Mutating a nanobody against a WYL domain-containing protein

The target is a WYL domain-containing protein from Pseudomonadota.

Target sequence: MWMDTACDALAQGKVLELQYSGYSRCVEVHAVGISTKGNLVMRVWQIRGGSVSGEAVGWKLMNTDDASGAVILDEGSQAPRPGYKPGDRGMSSIRAEL

Starting nanobody, numbered sequentially along the chain: EVQLVESGGGVVQPGGSLRLSCAASGFTLSEVSMYWYRQAAGIERELIATILRRGYTRYVDSVKGRFTISRDNSENTMYLQMNSLRAEDTGLYYCARKVYPKPGSSYWGQGTLVTVSS

Here is the predicted structure of the unmutated complex.
């Protein structure tokens, strides 16, 4: 399950590499859960890679249905990043969070 | 002041059980993610179990099915129940509250020694 890989990266404190919206990205997972619209999502800090908006670094809320090719890297995550607030208001249910 | 105190280590025979405790002070244990590490002589410290803020748990394959991480929020204490112990489980066991993934940026206890020998 793709969602389990995100939770494992979070629990191990490691960077997750994935394809999202046509770009390869490396992200630091902070929370995994269900959005207020019912989608499986993760709150991440993107550290490198591409982006539709062109902003390659910063907070993203990624829908796991739009993600593929997820691989946990041996690179350590620096989560939590400044500005992270537990209890993500974009999620109606949180399965795992830092 | 943040403190973590491990206890419950000792000498047991292979196949035996131990329950380790990690008493936390200076913070509320349920509000952070907590970790168990172990270190055998001459080997790097190994992450073996995780309990995240909302209760999600993860174990490394070598202990999965034998070890259980848990916590008691009323006692502000985390536990590691270790069953079916093996000689390779021998080592110094640490609980940790990581602030950052890098060494030196985590709060660690002093460790409790587990020795599995016949």
């Amino acid at each position: 399950m793709w969602m389990d890989t995100a939770c494992d990266a979070l629990a191990q404190g490691k960077v997750l590499e994935l394809q999202y919206s046509g770009y390869s990205r490396c992200v630091e997972v902070h929370a995994v859960g269900i959005s207020t619209k019912g989608n499986l999502v993760m709150r991440v800090w993107q550290i490198r890679g591409g982006s539709v908006s062109g902003e390659a670094v910063g907070w993203k809320l990624m829908n796991t249905d739009d993600a593929s090719g997820a691989v946990i890297l041996d690179e350590g995550s620096q989560a939590p990043r400044p500005g992270y607030k537990p209890g993500d208001r974009g999620m109606s249910s949180i399965r795992a969070e830092l | 002041e943040v403190q973590l105190v491990e206890s419950g280590g000792g000498v047991v025979q292979p196949g035996g059980s131990l329950r380790l405790s990690c008493a936390a002070s200076g913070f509320t244990l349920s509000e952070v993610s907590m970790y168990w590490y172990r270190q055998a002589a001459g080997i790097e410290r190994e992450l073996i179990a995780t309990i995240l803020r909302r209760g999600y748990t993860r174990y490394v394959d070598s202990v999965k099915g034998r070890f259980t991480i848990s916590r008691d929020n009323s006692e502000n204490t985390m536990y590691l129940q270790m069953n079916s112990l093996r000689a390779e489980d021998t080592g110094l066991y640490y609980c940790a509250r990581k602030v950052y993934p890098k060494p030196g940026s985590s709060y660690w206890g002093q460790g409790t020694l587990v020795t599995v020998s016949s």

Every structure and outcome here is a computed view of the interface, not a laboratory measurement.

Step 1 makes V99→E in the binder's CDR3, where valine has no steady contact with the target. Carrying it, the binder is predicted to be severely impaired in binding relative to the starting design, which remains the baseline. The variant cannot be placed reliably, so contacts do not explain the loss.

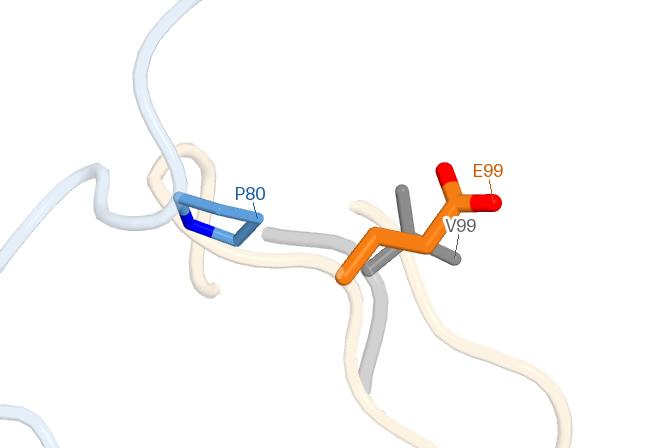
V99→E laid onto the earlier pose near target P80, with the old side chain gray, the new one orange and the target's residues blue. In every panel, a dashed line is a polar contact in that particular model; the text goes by what most predictions agree on, which may be fewer bonds.

Step 2 combines T50→A, Y56→F and Y100→W. In CDR2, T50 touches target A11 and hydrogen-bonds to its backbone, while Y56 lies against target C7, A11 and A96 and hydrogen-bonds to D8. Y100, in CDR3, has no steady partner. This variant greatly reduces predicted binding and has no dependable pose. Removing the hydroxyls of T50 and Y56 may matter, but no mutation can be singled out.

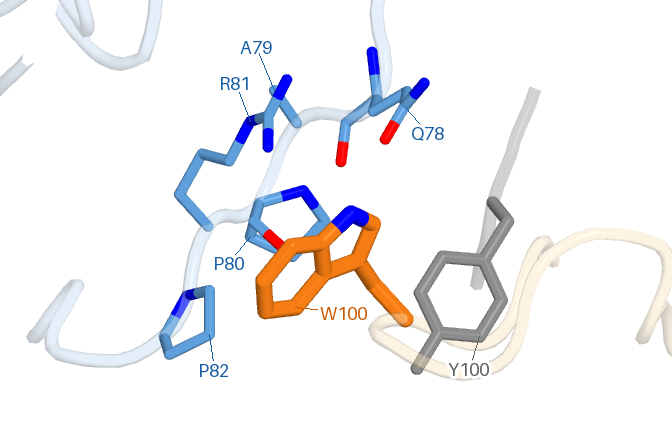
Y100→W laid onto the earlier pose, with target Q78, A79, P80, R81 and P82.

Step 3 tries V99→F, again replacing the CDR3 valine that lacks a steady contact. It is expected to weaken binding sharply. No convincing complex emerges to show why.

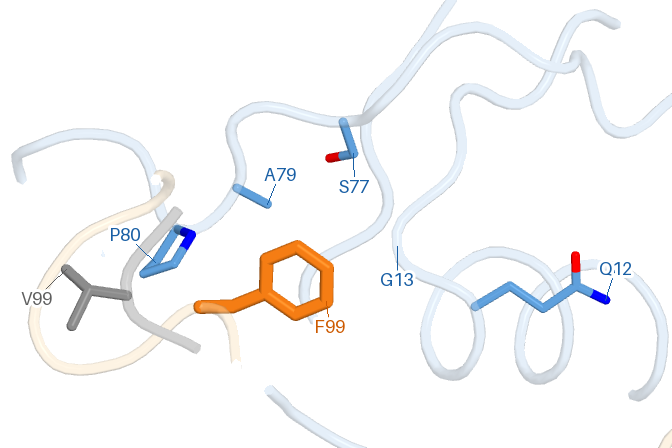
V99→F with target Q12, G13, S77, A79 and P80.

Step 4 makes L52→F in CDR2, where leucine rests on target L10 and A11. The computation predicts much weaker binding. The new contacts are uncertain, but a rigid ring may be too large for this small hydrophobic patch.

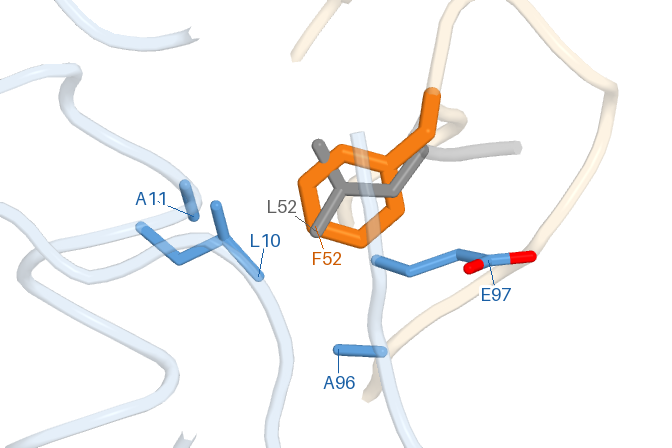
L52→F with target L10, A11, A96 and E97.

Step 5 joins S33→A, V99→D and P101→T. S33, in CDR1, grazes target E97 and L98, and the two CDR3 residues have no steady contacts. With these mutations, the binder's modelled binding falls far below the baseline. There is no reliable pose, and the three effects cannot be separated here.

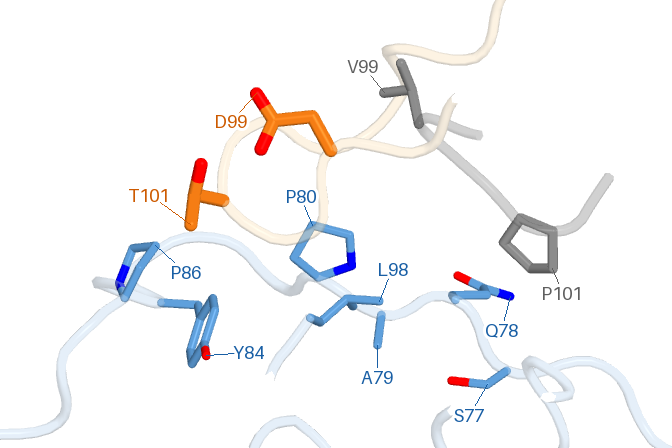
P101→T and V99→D laid onto the earlier pose, with target residues including Q78, P80 and L98.

Step 6 makes R58→T in CDR2. The arginine lies along target helix residues D8, A11 and Q12, forming a salt bridge with D8. The variant does essentially nothing to predicted binding and is not kept. Threonine hydrogen-bonds to target D8 and touches A11, which suggests that the salt bridge is replaceable.

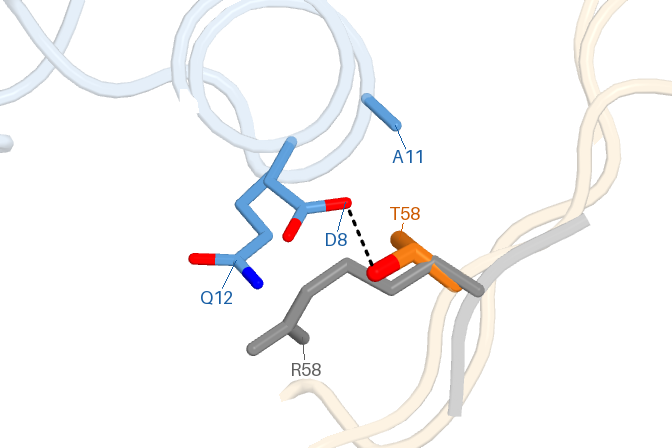
R58→T with target D8, A11 and Q12.

Step 7 combines T50→R, P101→I and K102→L. T50 holds the backbone of target A11, while P101 and K102 in CDR3 have no steady partners. The set is expected to weaken binding greatly, and its placement is unresolved. Arginine might crowd the target helix, though the CDR3 mutations could also contribute.

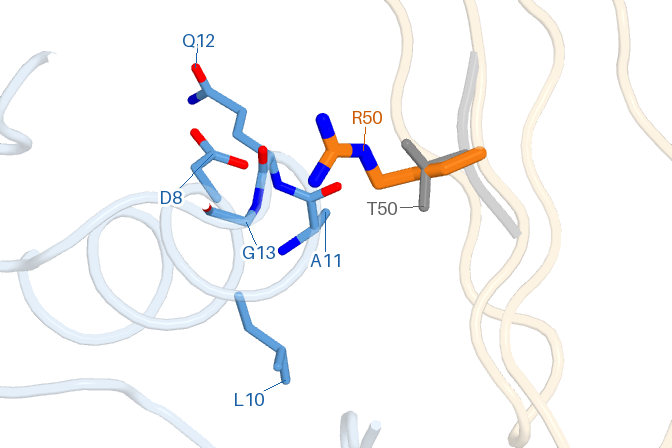
T50→R laid onto the earlier pose, with target D8, L10, A11, Q12 and G13.

Step 8 makes Y56→W, replacing the tyrosine that spans target C7, A11 and A96 and hydrogen-bonds to D8. The prediction is a large loss of binding, with no trustworthy pose. The bigger indole probably cannot reproduce tyrosine's fit between helix and strand.

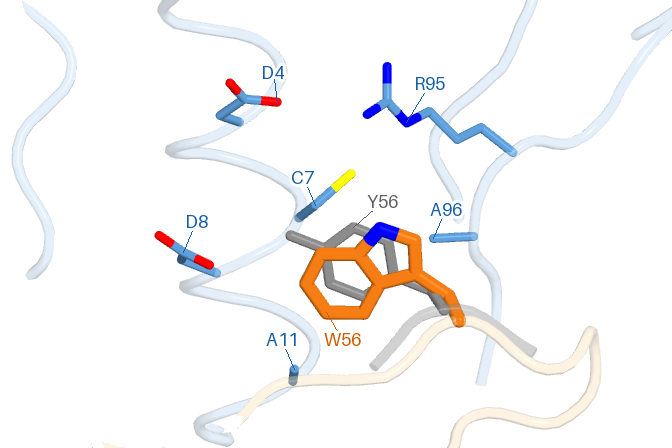
Y56→W with target D4, C7, D8, A11, R95 and A96.

Step 9 tests T50→F, changing only the threonine bonded to target A11. Carrying phenylalanine, the binder is predicted to bind far less well than the baseline. Its position is uncertain, but the side chain cannot make that hydrogen bond and is probably too bulky so close to the helix.

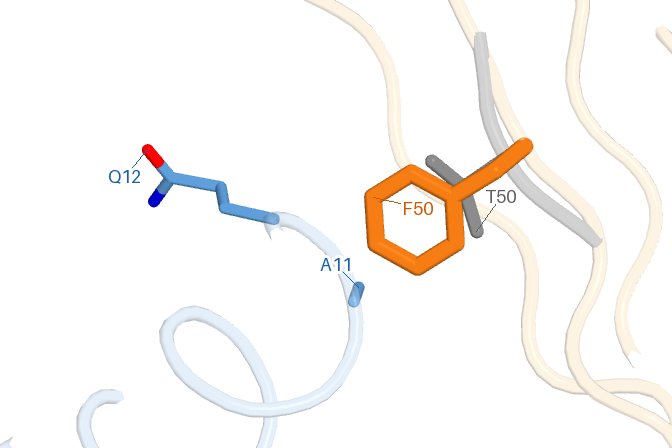
T50→F laid onto the earlier pose, with target A11 and Q12.

Step 10 makes L52→I, Y56→R and R58→K in CDR2. All three original residues touch target A11, with L52 also reaching L10 and the other two bonding to D8. The variant cuts predicted binding steeply and yields no reliable complex. Losing the aromatic ring is one possible cause, though even the two conservative swaps alter shape.

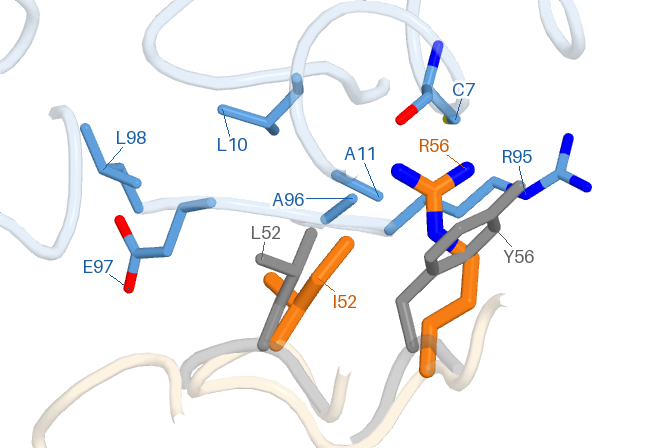
Y56→R and L52→I laid onto the earlier pose, with target residues including C7, L10, A11 and A96.

Step 11 makes S33→A alone, at the CDR1 serine that brushes target E97 and L98. It is expected to improve binding and enters the baseline. Alanine keeps only a light touch on target L98, and binder Y56 loses its hydrogen bond to target D8, so the contacts do not readily explain the gain. The loss in step 5 therefore probably involves the accompanying CDR3 mutations.

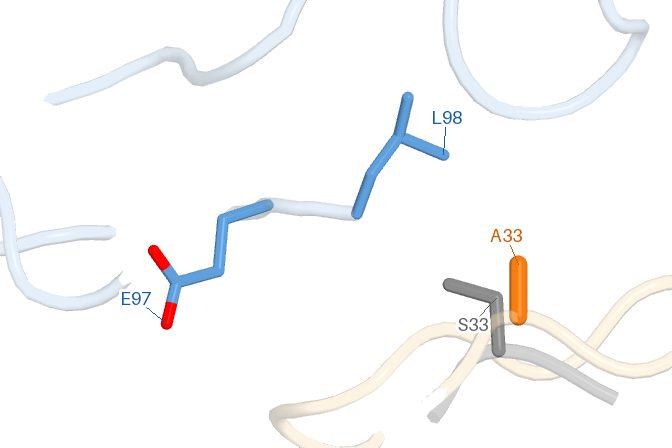
S33→A with target E97 and L98.

Step 12 makes R58→Y, replacing the arginine that covers target D8, A11 and Q12 and pairs with the charge of D8. The computation predicts stronger binding, and the mutation joins S33→A in the baseline. Tyrosine covers the same residues and hydrogen-bonds to target Q12, while binder Y56 regains its bond to target D8. A flat ring with a polar tip seems to suit this helix face better than a flexible, charged chain.

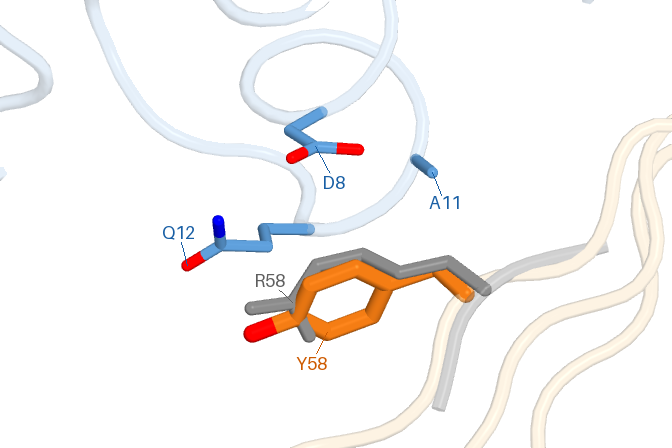
R58→Y with target D8, A11 and Q12.

Step 13 tests Y56→R alone, at the tyrosine touching target C7, A11 and A96 and bonded to D8. With arginine here, the binder is heavily impaired in predicted binding. R56 touches only target C7, and binder Y58 loses contact with target D8. A positive charge near that aspartate apparently cannot substitute for the ring's packing.

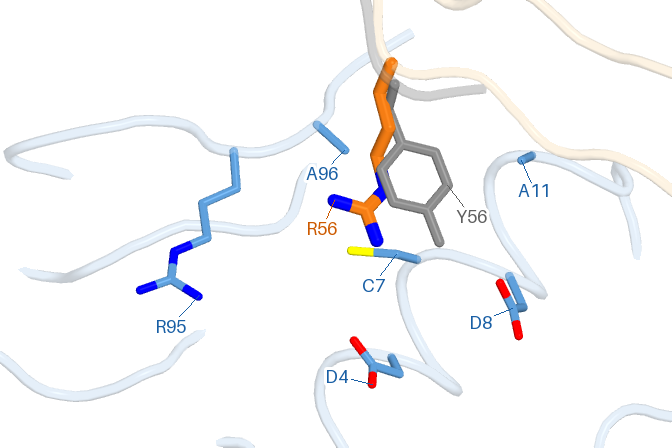
Y56→R with target D4, C7, D8, A11, R95 and A96.

Step 14 repeats L52→F on the current baseline, where leucine still sits against target L10 and A11. The variant again reduces predicted binding drastically and lacks a credible pose. The same result in two backgrounds supports a size or shape limit here.

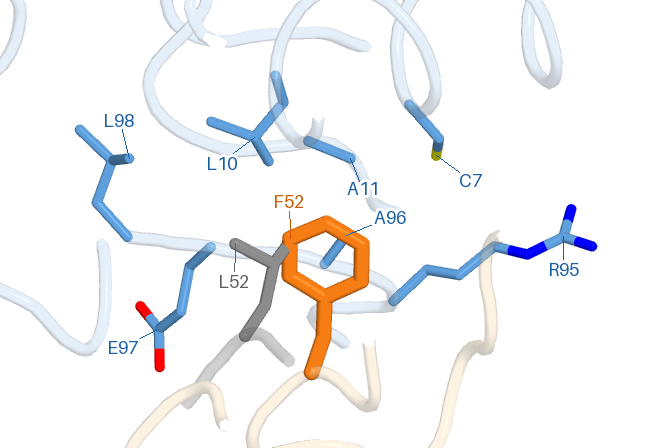
L52→F with target residues including L10, A11, A96 and E97.

Step 15 makes Y56→V, exchanging the side chain that meets target C7, D8, A11 and A96. It is expected to weaken binding, and the baseline stands. Valine retains only target A96, probably because it is too short to reach the helix as well.

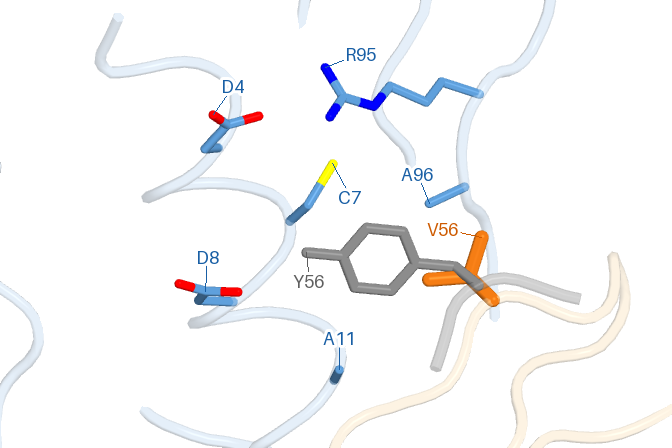
Y56→V with target D4, C7, D8, A11, R95 and A96.

Step 16 combines T57→E in CDR2 with V99→L and P101→D in CDR3. T57 and V99 have no steady contacts, and P101 skims target P82. Binding is predicted to strengthen, so all three are kept. E57 and D101 have no steady partners, and L99 only brushes target P80. Elsewhere, binder Y100 now rests on target L98, and binder G104 forms a backbone-to-backbone hydrogen bond with target Q78. The mutations may reposition CDR3, but none can be credited individually.

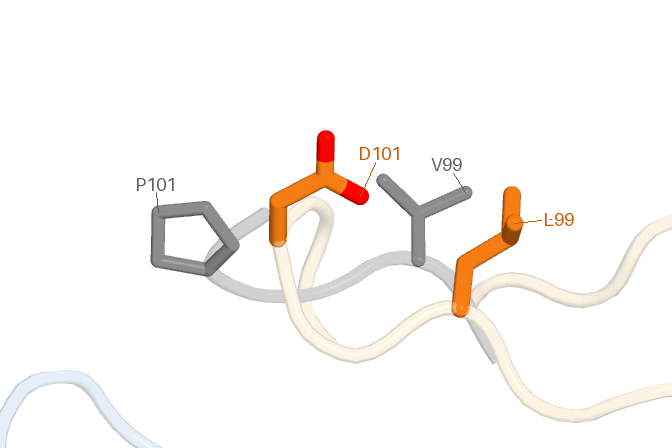
V99→L and P101→D, with no target residue close enough to be drawn.

The best design carries S33→A, T57→E, R58→Y, V99→L and P101→D. It is predicted to bind far better than the start, and its interface is modelled with confidence.

Final sequence: EVQLVESGGGVVQPGGSLRLSCAASGFTLSEVAMYWYRQAAGIERELIATILRRGYEYYVDSVKGRFTISRDNSENTMYLQMNSLRAEDTGLYYCARKLYDKPGSSYWGQGTLVTVSS

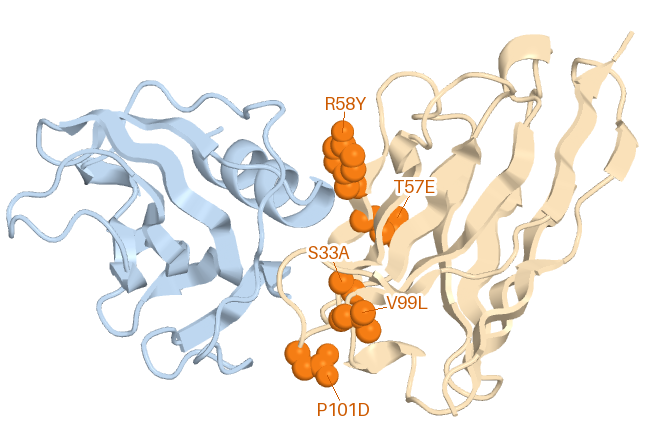
The final complex, with the target pale blue, the binder pale orange and side chains that differ from the start as orange spheres.

The predictions favor a binder whose CDR2 fits closely around target A11: a small hydrogen-bonding threonine at 50, a leucine at 52, and tyrosines at 56 and 58 that combine packing with hydrogen bonds to target D8 and Q12, respectively. Binder R53 lies against target P86, E97 and L98, binder R54 forms a salt bridge with target E97, and framework L47 touches target Q12, although no step tests these positions.

They also favor alanine at binder position 33 and a CDR3 that meets target Q78, P80 and L98 through its own K98, Y100, P103 and G104, as seen with E57, L99 and D101 together. They disfavor phenylalanine at 50 or 52, tryptophan, arginine or valine at 56, and glutamate or phenylalanine at 99, a position that matters despite having little direct contact with the target.